Nanobody mutants on a bacterial DUF35 domain-containing protein

Start with one acidic residue, an aspartate in a loop of the target. In the starting model it drew a lysine, a tyrosine and a tryptophan from the binder. The target is a DUF35 domain-containing protein from Bacteria, and the binder is a nanobody. All the structures and binding outcomes here were computed; nobody measured them.

Target sequence: MAAIYKVSYVVTGEDHPGAILNVDHMPEVGEKVELGRRRFVVVEVFELVPPRGEFHFLHATLAADDE
Starting nanobody: QVQLVESGGGLAKPGGSLRLSCVATGTSYRIILMGWYRQAPGKDRELVAEIFISGITRYADSVKGRFTISRDDAKNAVYLQMSDLKSEDTAVYYCNIRLLSIDGGIVSLYKYWGQGTRVTVSS

Predicted starting complex, target first:
Amino acid sequence: MAAIYKVSYVVTGEDHPGAILNVDHMPEVGEKVELGRRRFVVVEVFELVPPRGEFHFLHATLAADDE
Amino acid sequence: QVQLVESGGGLAKPGGSLRLSCVATGTSYRIILMGWYRQAPGKDRELVAEIFISGITRYADSVKGRFTISRDDAKNAVYLQMSDLKSEDTAVYYCNIRLLSIDGGIVSLYKYWGQGTRVTVSS
Repeated sequence: MAAIYKVSYVVTGEDHPGAILNVDHMPEVGEKVELGRRRFVVVEVFELVPPRGEFHFLHATLAADDE
Repeated sequence: QVQLVESGGGLAKPGGSLRLSCVATGTSYRIILMGWYRQAPGKDRELVAEIFISGITRYADSVKGRFTISRDDAKNAVYLQMSDLKSEDTAVYYCNIRLLSIDGGIVSLYKYWGQGTRVTVSS
């Protein structure tokens, strides 16, 4: 079974609900992420807890990508 | 039950200083983000400063160089050192946090607000 990355996305600079998503890749700084109809860029990634089987638990900080 | 207890507000003169504190109780979960918003009469609430558990900070342009945010994770506390206060800093200041829980492989993200502490800057 392929690895599953459970990512907590939190937006910097504004009061945004964020999101928890399962993705099939390690998020990377500079990566573009769409939440709803808005686009963001990943500015920070770190591991929340050690992996548990095929599950990886990560946090990604998002900044608005308005341009 | 999560509670946010704010303190440190009050009356200041222009050019003065205040230090706001906010302590989160009732949780053992990781606090990913702590910060301060403010709302002046007749205006929308705006972000003042925030600090992620990683130490990354962000400030509103209007407070850069005058305010400093910090956190103490042992106490689940966030602080706002306000210096060179101006009349336009008059507002109710609200503590805000984002909690992250990982329970049985389920990741959850929660948001909590304090009740607010008033800051008045006037001669």

That aspartate is D15 of the target, and its partners were K111, Y37 and W113 of the nanobody. Next to it, E50 in CDR2 reached the target's T12 and G13. Further along, CDR2 lay near E44 and F46, while CDR3 ran its hydrophobic residues over V10, I20, L48 and F57. Each mutant below was compared with the best design so far, and its mutations were kept only if it ranked better.

1. The first mutant combined E50R in CDR2 with L100T in CDR3. Affinity class for E50R with L100T: compromised, by a large predicted margin. E50 had hydrogen-bonded to T12 and to the backbone of G13, and L100 had packed on L48 of the target. The mutant gave no reliable model of the complex, so new contacts can't be read. One plausible reason is the reversal of charge at position 50. Neither mutation was kept.

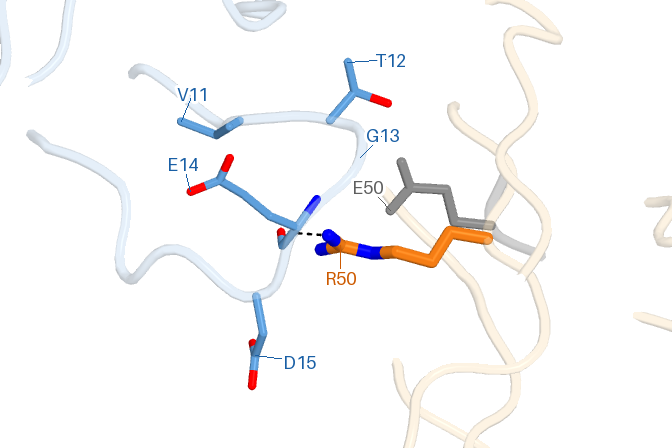
The E50R mutation, with the old side chain in gray, the new one in orange and target residues V11, T12, G13, E14 and D15 in blue. The close-ups each come from a single predicted structure, whose polar contacts are dashed; a bond that most other predictions lack is treated as absent in the text.

2. The second mutant paired E50T with G104D, in CDR3. Per the run, the pair appeared to compromise binding badly, again as a prediction. T50 is shorter than E50 and carries no charge, so it may not have replaced the bonds to T12 and G13. G104 had only grazed the target's R52. Once more the pose was too uncertain to show which change mattered, and the starting design stayed in place.

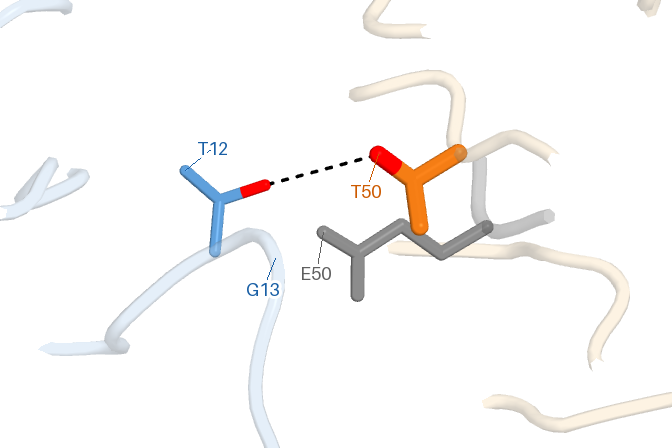
The E50T mutation beside target residues T12 and G13.

3. Next, G104D came back, this time with K111R in CDR3. Quick pass on G104D with K111R: it seemed to hurt predicted binding, though less drastically. R111 kept the salt bridge to D15 and added a hydrogen bond to the backbone of H16. Meanwhile, binder residue Y37 lost its bond to the backbone of D15, and D104 still only brushed R52. An extra bond at 111 evidently didn't rescue the pair, and the contacts don't say which mutation did the harm. Both were dropped.

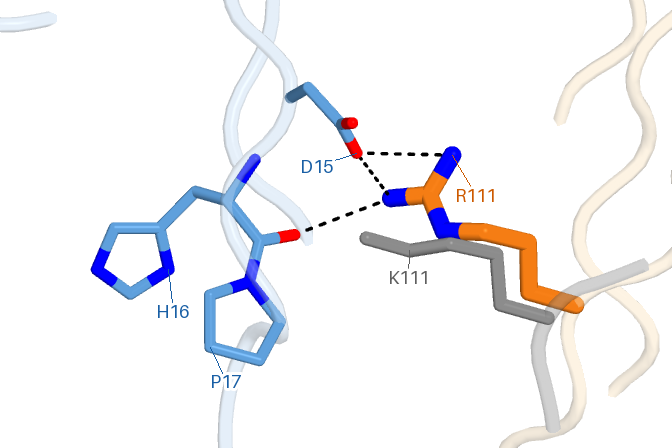
The K111R mutation beside target residues D15, H16 and P17.

4. Then came two neighbors in CDR2, F52T and I53F. Affinity class for F52T with I53F: improved, by prediction. F52 had packed on V10, T12, H59 and T61; T52 gave that up for a hydrogen bond to E44. F53 stayed on F46, where an aromatic ring may suit the target's own ring better than isoleucine did. Elsewhere, Y37 lost its contacts with D15, while I32 and L33 of the binder gained packing on V10 and T12. The pair can't be split, but both mutations were carried forward.

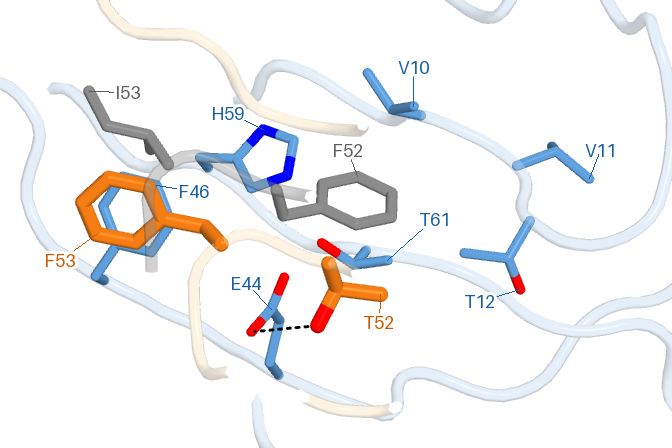
The F52T and I53F mutations with target residues V10, V11, T12, E44, F46, H59 and T61.

5. With T52 and F53 in place, the next mutant took I56V in CDR2 and L109D in CDR3. Per the run, this pair appeared to compromise binding severely. L109 had packed on V10 and I20, two hydrophobic target residues; D109 left them and only skimmed P17. A charged side chain is a poor match for that greasy patch, which probably contributed. V56 also lost I56's contact with V43, so the blame remains shared. The best design so far was unchanged.

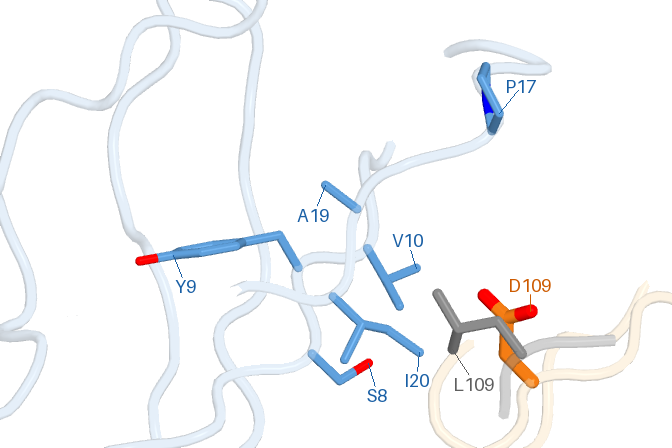
The L109D mutation near target residues S8, Y9, V10, P17, A19 and I20.

6. A gentler change at the same CDR3 position followed: L109V, together with E50V. Quick pass on E50V with L109V: it seemed to hurt predicted binding, and by a lot. V109 held V10 but let go of I20, as might be expected of a shorter side chain. V50 had no polar group to bond the backbone of G13, and only marginal contact with T12 and G13 was left. R98 of the binder also lost its bonds to the backbones of H16 and P17. The two mutations were rejected together.

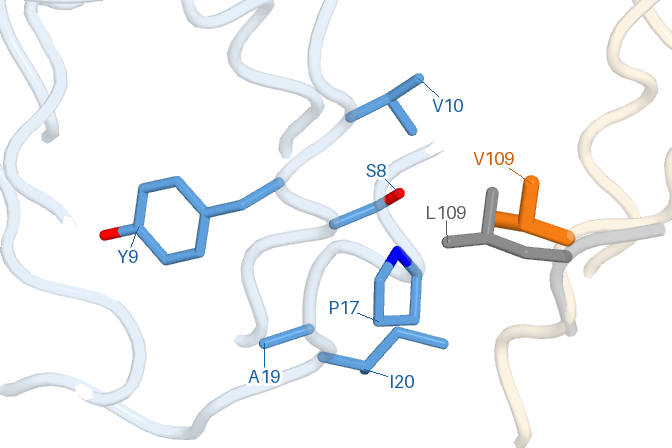
The L109V mutation near target residues S8, Y9, V10, P17, A19 and I20.

7. Still in CDR3, the next mutant carried I102T and S108I. Affinity class for I102T with S108I: compromised, in the prediction. I102 had packed on V49 and F57; T102 touched L48 and V49 but lost F57. Threonine is smaller and more polar, which probably suits this hydrophobic stretch less well. I108 did no more than S108 had, just grazing I20. L109 also lost its packing on I20. Neither mutation was kept.

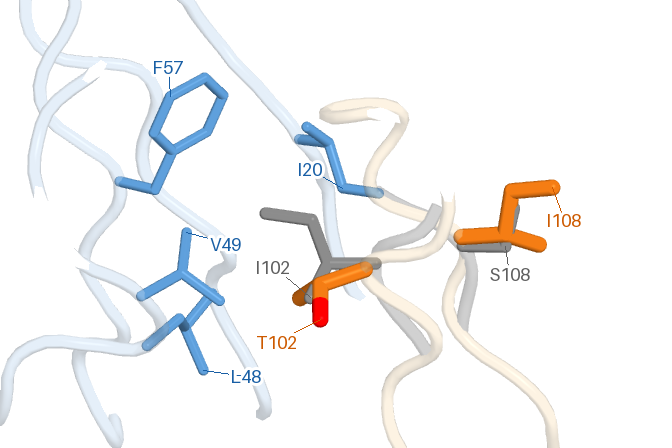
The I102T and S108I mutations with target residues I20, L48, V49 and F57.

8. The eighth mutant joined F53L in CDR2 to R98K in CDR3. Per the run, the pair appeared to compromise binding heavily, as a prediction. L53 still packed on F46, though without an aromatic ring. R98 had packed on V10 and hydrogen-bonded to the backbones of H16 and P17; K98 kept only faint contacts with V10, V11 and E14. So the positive charge was retained but the bonds were not. That loss is the more visible one, though the mutant doesn't isolate it. F53 and R98 stayed.

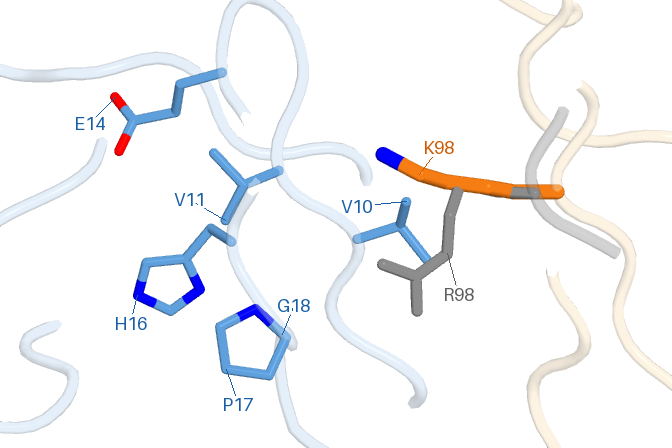
The R98K mutation among target residues V10, V11, E14, H16, P17 and G18.

9. Two small hydrophobic swaps came next, I32V in CDR1 and V107I in CDR3. Quick pass on I32V with V107I: it seemed to help predicted binding. I32 had packed on V10, F46 and H59, while V32 kept only H59. Position 107 touched K6, I20 and L48 both before and after. The listed contacts therefore don't explain the gain. The larger isoleucine may fill its hydrophobic surroundings better, but that is a guess. V32 and I107 joined the best design so far.

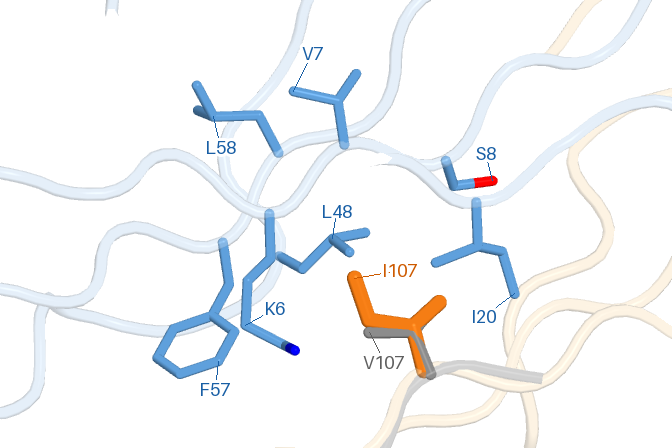
The V107I mutation with target residues K6, V7, S8, I20, L48, F57 and L58.

10. On that background, CDR3 received R98G and L100P. Affinity class for R98G with L100P: compromised, with a large predicted drop. G98 has no side chain to replace R98's packing on V10 or its bonds to the backbones of H16 and P17, and it made no steady contact with the target. P100 kept L48 but lost H59. R30 of the binder also came away from L48. The missing arginine is a likely contributor, but the proline changed at the same time. Both were discarded.

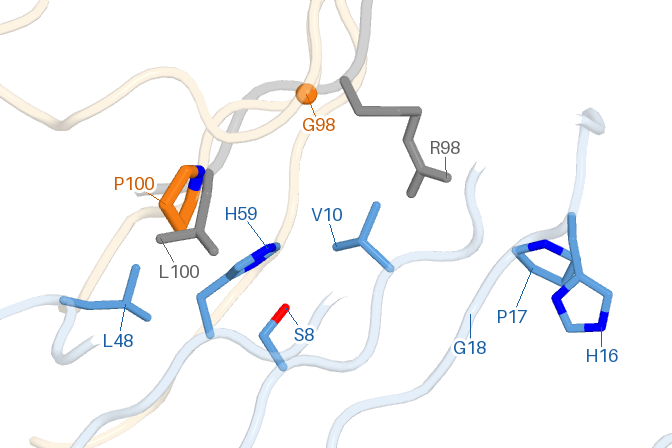
The L100P and R98G mutations with target residues S8, V10, H16, P17, G18, L48 and H59.

11. R98K returned, now with V32I, which put back the original CDR1 residue. Per the run, this mutant appeared to compromise predicted binding. I32 regained packing on V10 and kept H59. K98 again lost the bonds to H16 and P17, leaving slight contact with V10 and E14. Lysine's charge alone seems a weak substitute for those bonds, though V32I may have added to the loss. The best design so far kept V32 and R98.

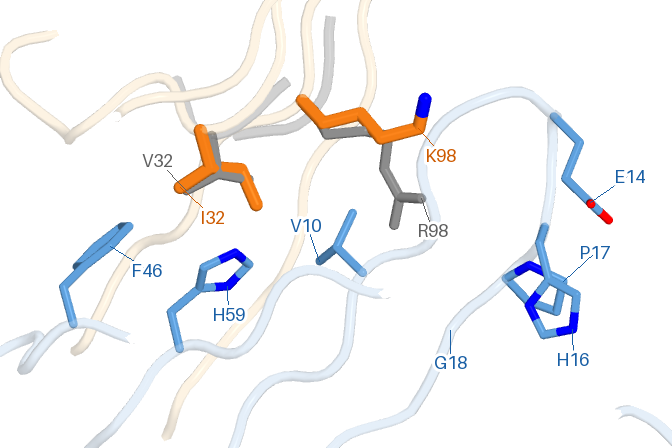
The R98K and V32I mutations with target residues V10, E14, H16, P17, G18, F46 and H59.

12. In CDR2, the next pair was I56V and R58K. Quick pass on I56V with R58K: it seemed to hurt predicted binding. V56 lost the packing on V43 that I56 had made, perhaps because it is shorter. K58 still packed on G13, much as R58 had. R30's packing on L48 also disappeared. The clearest local loss was at 56, but that doesn't clear R58K. The design went on unchanged.

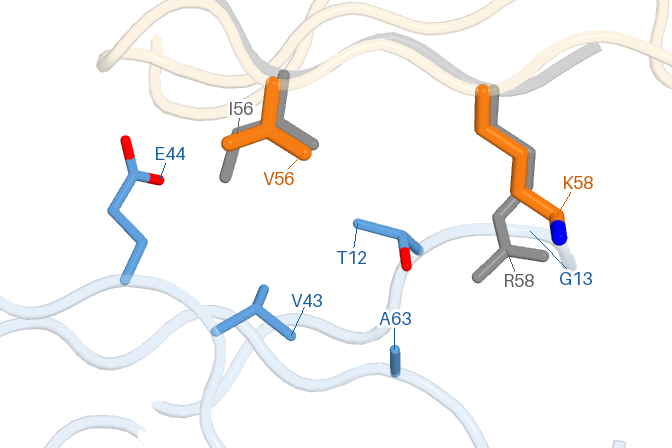
The R58K and I56V mutations with target residues T12, G13, V43, E44 and A63.

13. The thirteenth mutant set F53W in CDR2 beside L109G in CDR3. Affinity class for F53W with L109G: compromised, again by computation. W53 remained on F46, so aromatic packing survived there. G109, with no side chain, dropped V10 and barely met I20, which may be the main cost. R30 lost contacts with F46 and E47, however, so the tryptophan isn't free of suspicion. F53 and L109 were retained.

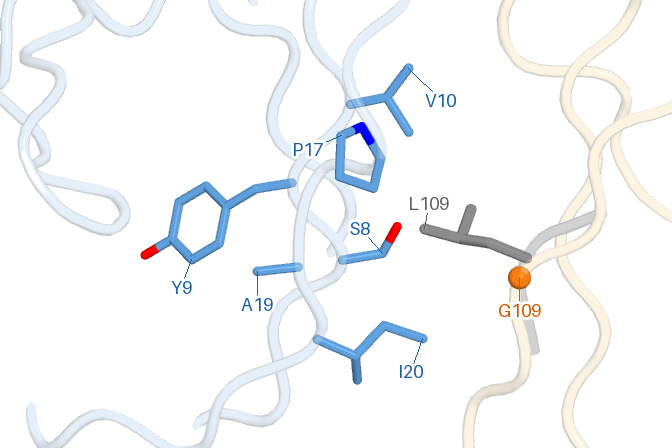
The L109G mutation near target residues S8, Y9, V10, P17, A19 and I20.

14. Here F53I, a return to the starting residue, came with L100G in CDR3. Per the run, the pair appeared to compromise predicted binding. I53 still packed on F46. G100 lost L48 and H59 altogether, having no side chain to offer them. R30 also lost its bonds to the backbones of E47 and L48. The hydrophobic contact missing at 100 probably mattered, but F53I could have contributed. Nothing was carried forward.

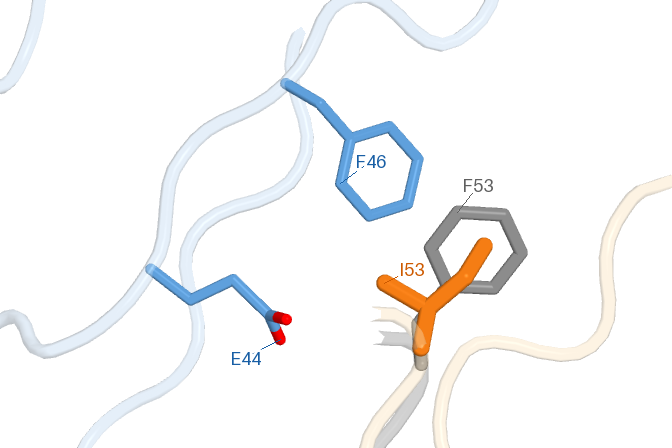
The F53I mutation with target residues E44 and F46.

15. L33V in CDR1 was then tried with a second F53L. Quick pass on L33V with F53L: it seemed to hurt predicted binding. L33 had packed on V10 and T12; the shorter V33 scarcely reached either. L53 held F46, as it had before. R98 swapped its bond to the backbone of H16 for bonds to the backbones of V11 and E14, and R30 lost L48. Less hydrophobic reach at 33 is a fair inference, not an isolated effect. L33 and F53 stayed.

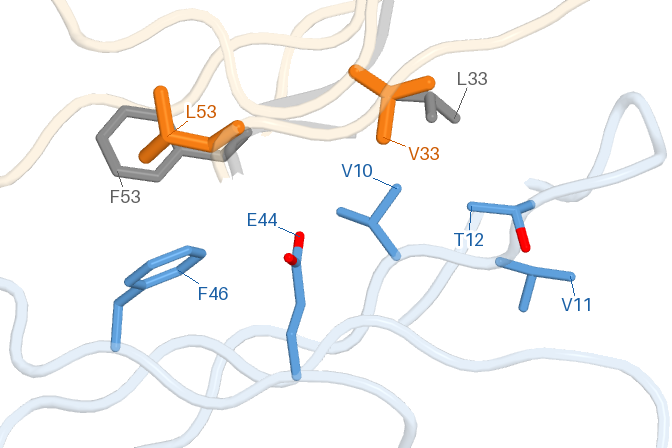
The L33V and F53L mutations with target residues V10, V11, T12, E44 and F46.

16. Two CDR3 changes followed, L100V and G105I. Affinity class for L100V with G105I: improved, as predicted by the model. V100 traded L100's contact with H59 for S8 and kept L48. G105 had only brushed K6, R52 and F57; I105 packed on F55 and F57, and its backbone hydrogen-bonded to K6. G104's backbone also bonded to R52. New hydrophobic surface at 105 is a reasonable explanation, although L100V came with it. Both V100 and I105 were kept.

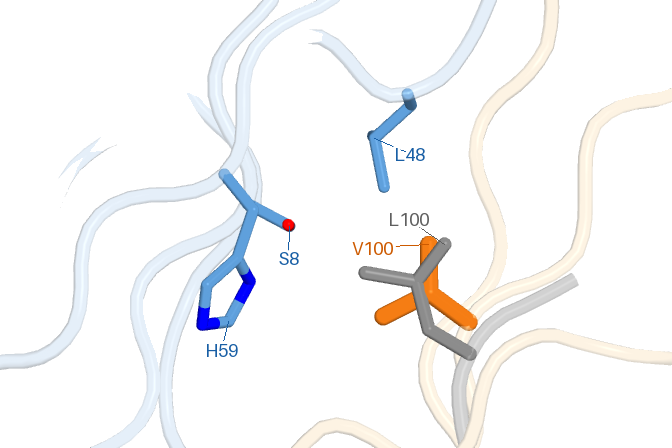
The L100V mutation with target residues S8, L48 and H59.

17. The next mutant put R58N in CDR2 with I107F in CDR3. Per the run, the pair appeared to compromise predicted binding. F107 touched more of the target than I107, adding V7, S8 and L48 to K6, I20 and F57. N58, shorter and uncharged, only grazed T12 and G13, and W113 lost D15. The wider contact at 107 did not bring a better rank; the phenylalanine may be too bulky, or R58N may have carried the cost. I107 and R58 remained.

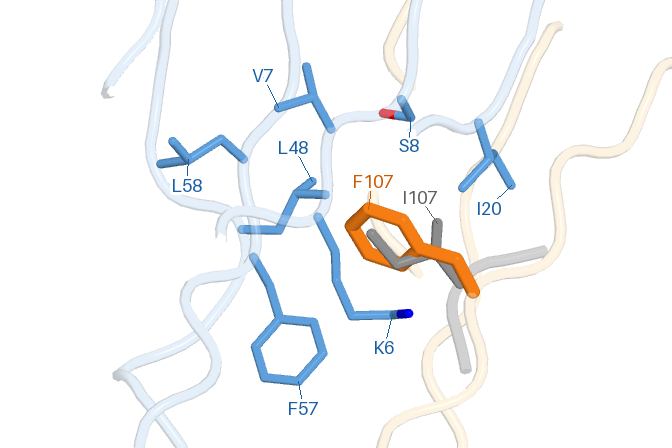
The I107F mutation with target residues K6, V7, S8, I20, L48, F57 and L58.

18. Last came S54N in CDR2 with L109Y in CDR3. Quick pass on S54N with L109Y: it seemed to hurt predicted binding. N54 kept S54's hydrogen bonds and packing at E44. Y109 held V10 but lost G18 and I20, and Y37 lost its contacts with D15. Tyrosine's larger, more polar side chain may fit that hydrophobic patch less well. Neither mutation was kept.

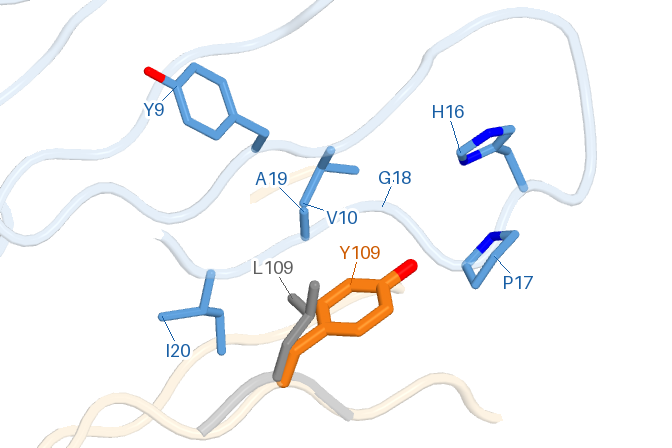
The L109Y mutation with target residues Y9, V10, H16, P17, G18, A19 and I20.

The overall best was therefore the sixteenth mutant, carrying F52T, I53F, I32V, V107I, L100V and G105I. It was predicted to bind far better than the start, with a confidently modelled interface.

Final nanobody: QVQLVESGGGLAKPGGSLRLSCVATGTSYRIVLMGWYRQAPGKDRELVAEITFSGITRYADSVKGRFTISRDDAKNAVYLQMSDLKSEDTAVYYCNIRLVSIDGIIISLYKYWGQGTRVTVSS

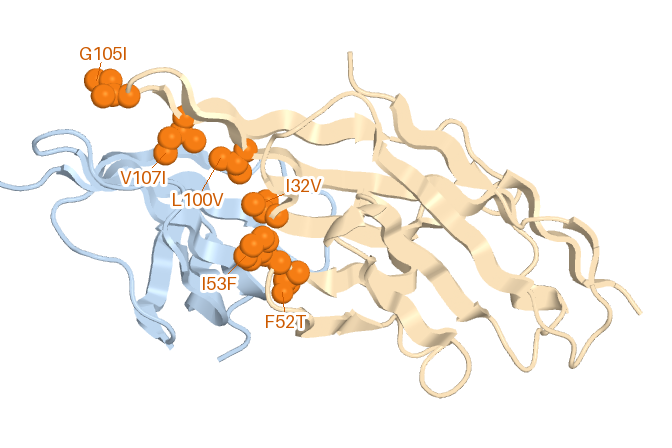
The whole final complex, with the target in pale blue, the binder in pale orange and the side chains that differ from the start as orange spheres.

So what did this target want, as far as the predictions go? Around T12 to P17, they favored keeping the binder's polar and charged anchors. E50 bonded the backbone of G13, R98 those of H16 and P17, and K111 paired with D15. Every mutant that changed one of these ranked worse, though always with a second mutation present. K111R even kept its salt bridge, so charge alone was no guarantee.

Against V10 and I20, the predictions favored leucine at 109: aspartate, valine, glycine and tyrosine all came in mutants that lost ground. Leucine at 33 and isoleucine at 102 also look worth keeping, on one paired test each. Near L48, F55 and F57, valine at 100 and isoleucine at 105 arrived together in a better design, while threonine, proline and glycine at 100 appeared only in worse ones. Isoleucine at 107 belonged to another improvement; phenylalanine there made more contacts without a better rank.

In CDR2, the favored set was threonine at 52 facing E44, phenylalanine at 53 on F46, and the original S54, I56 and R58. Leucine, tryptophan and isoleucine at 53 all kept the F46 contact yet sat in worse mutants, so contact alone didn't settle the matter. What the predictions advise against is placing charge on the V10 and I20 patch, trimming the hydrophobic side chains that cover it, or giving up the bonds to the T12 to P17 loop. Because every mutant carried two mutations, single changes at these positions would be the natural next test.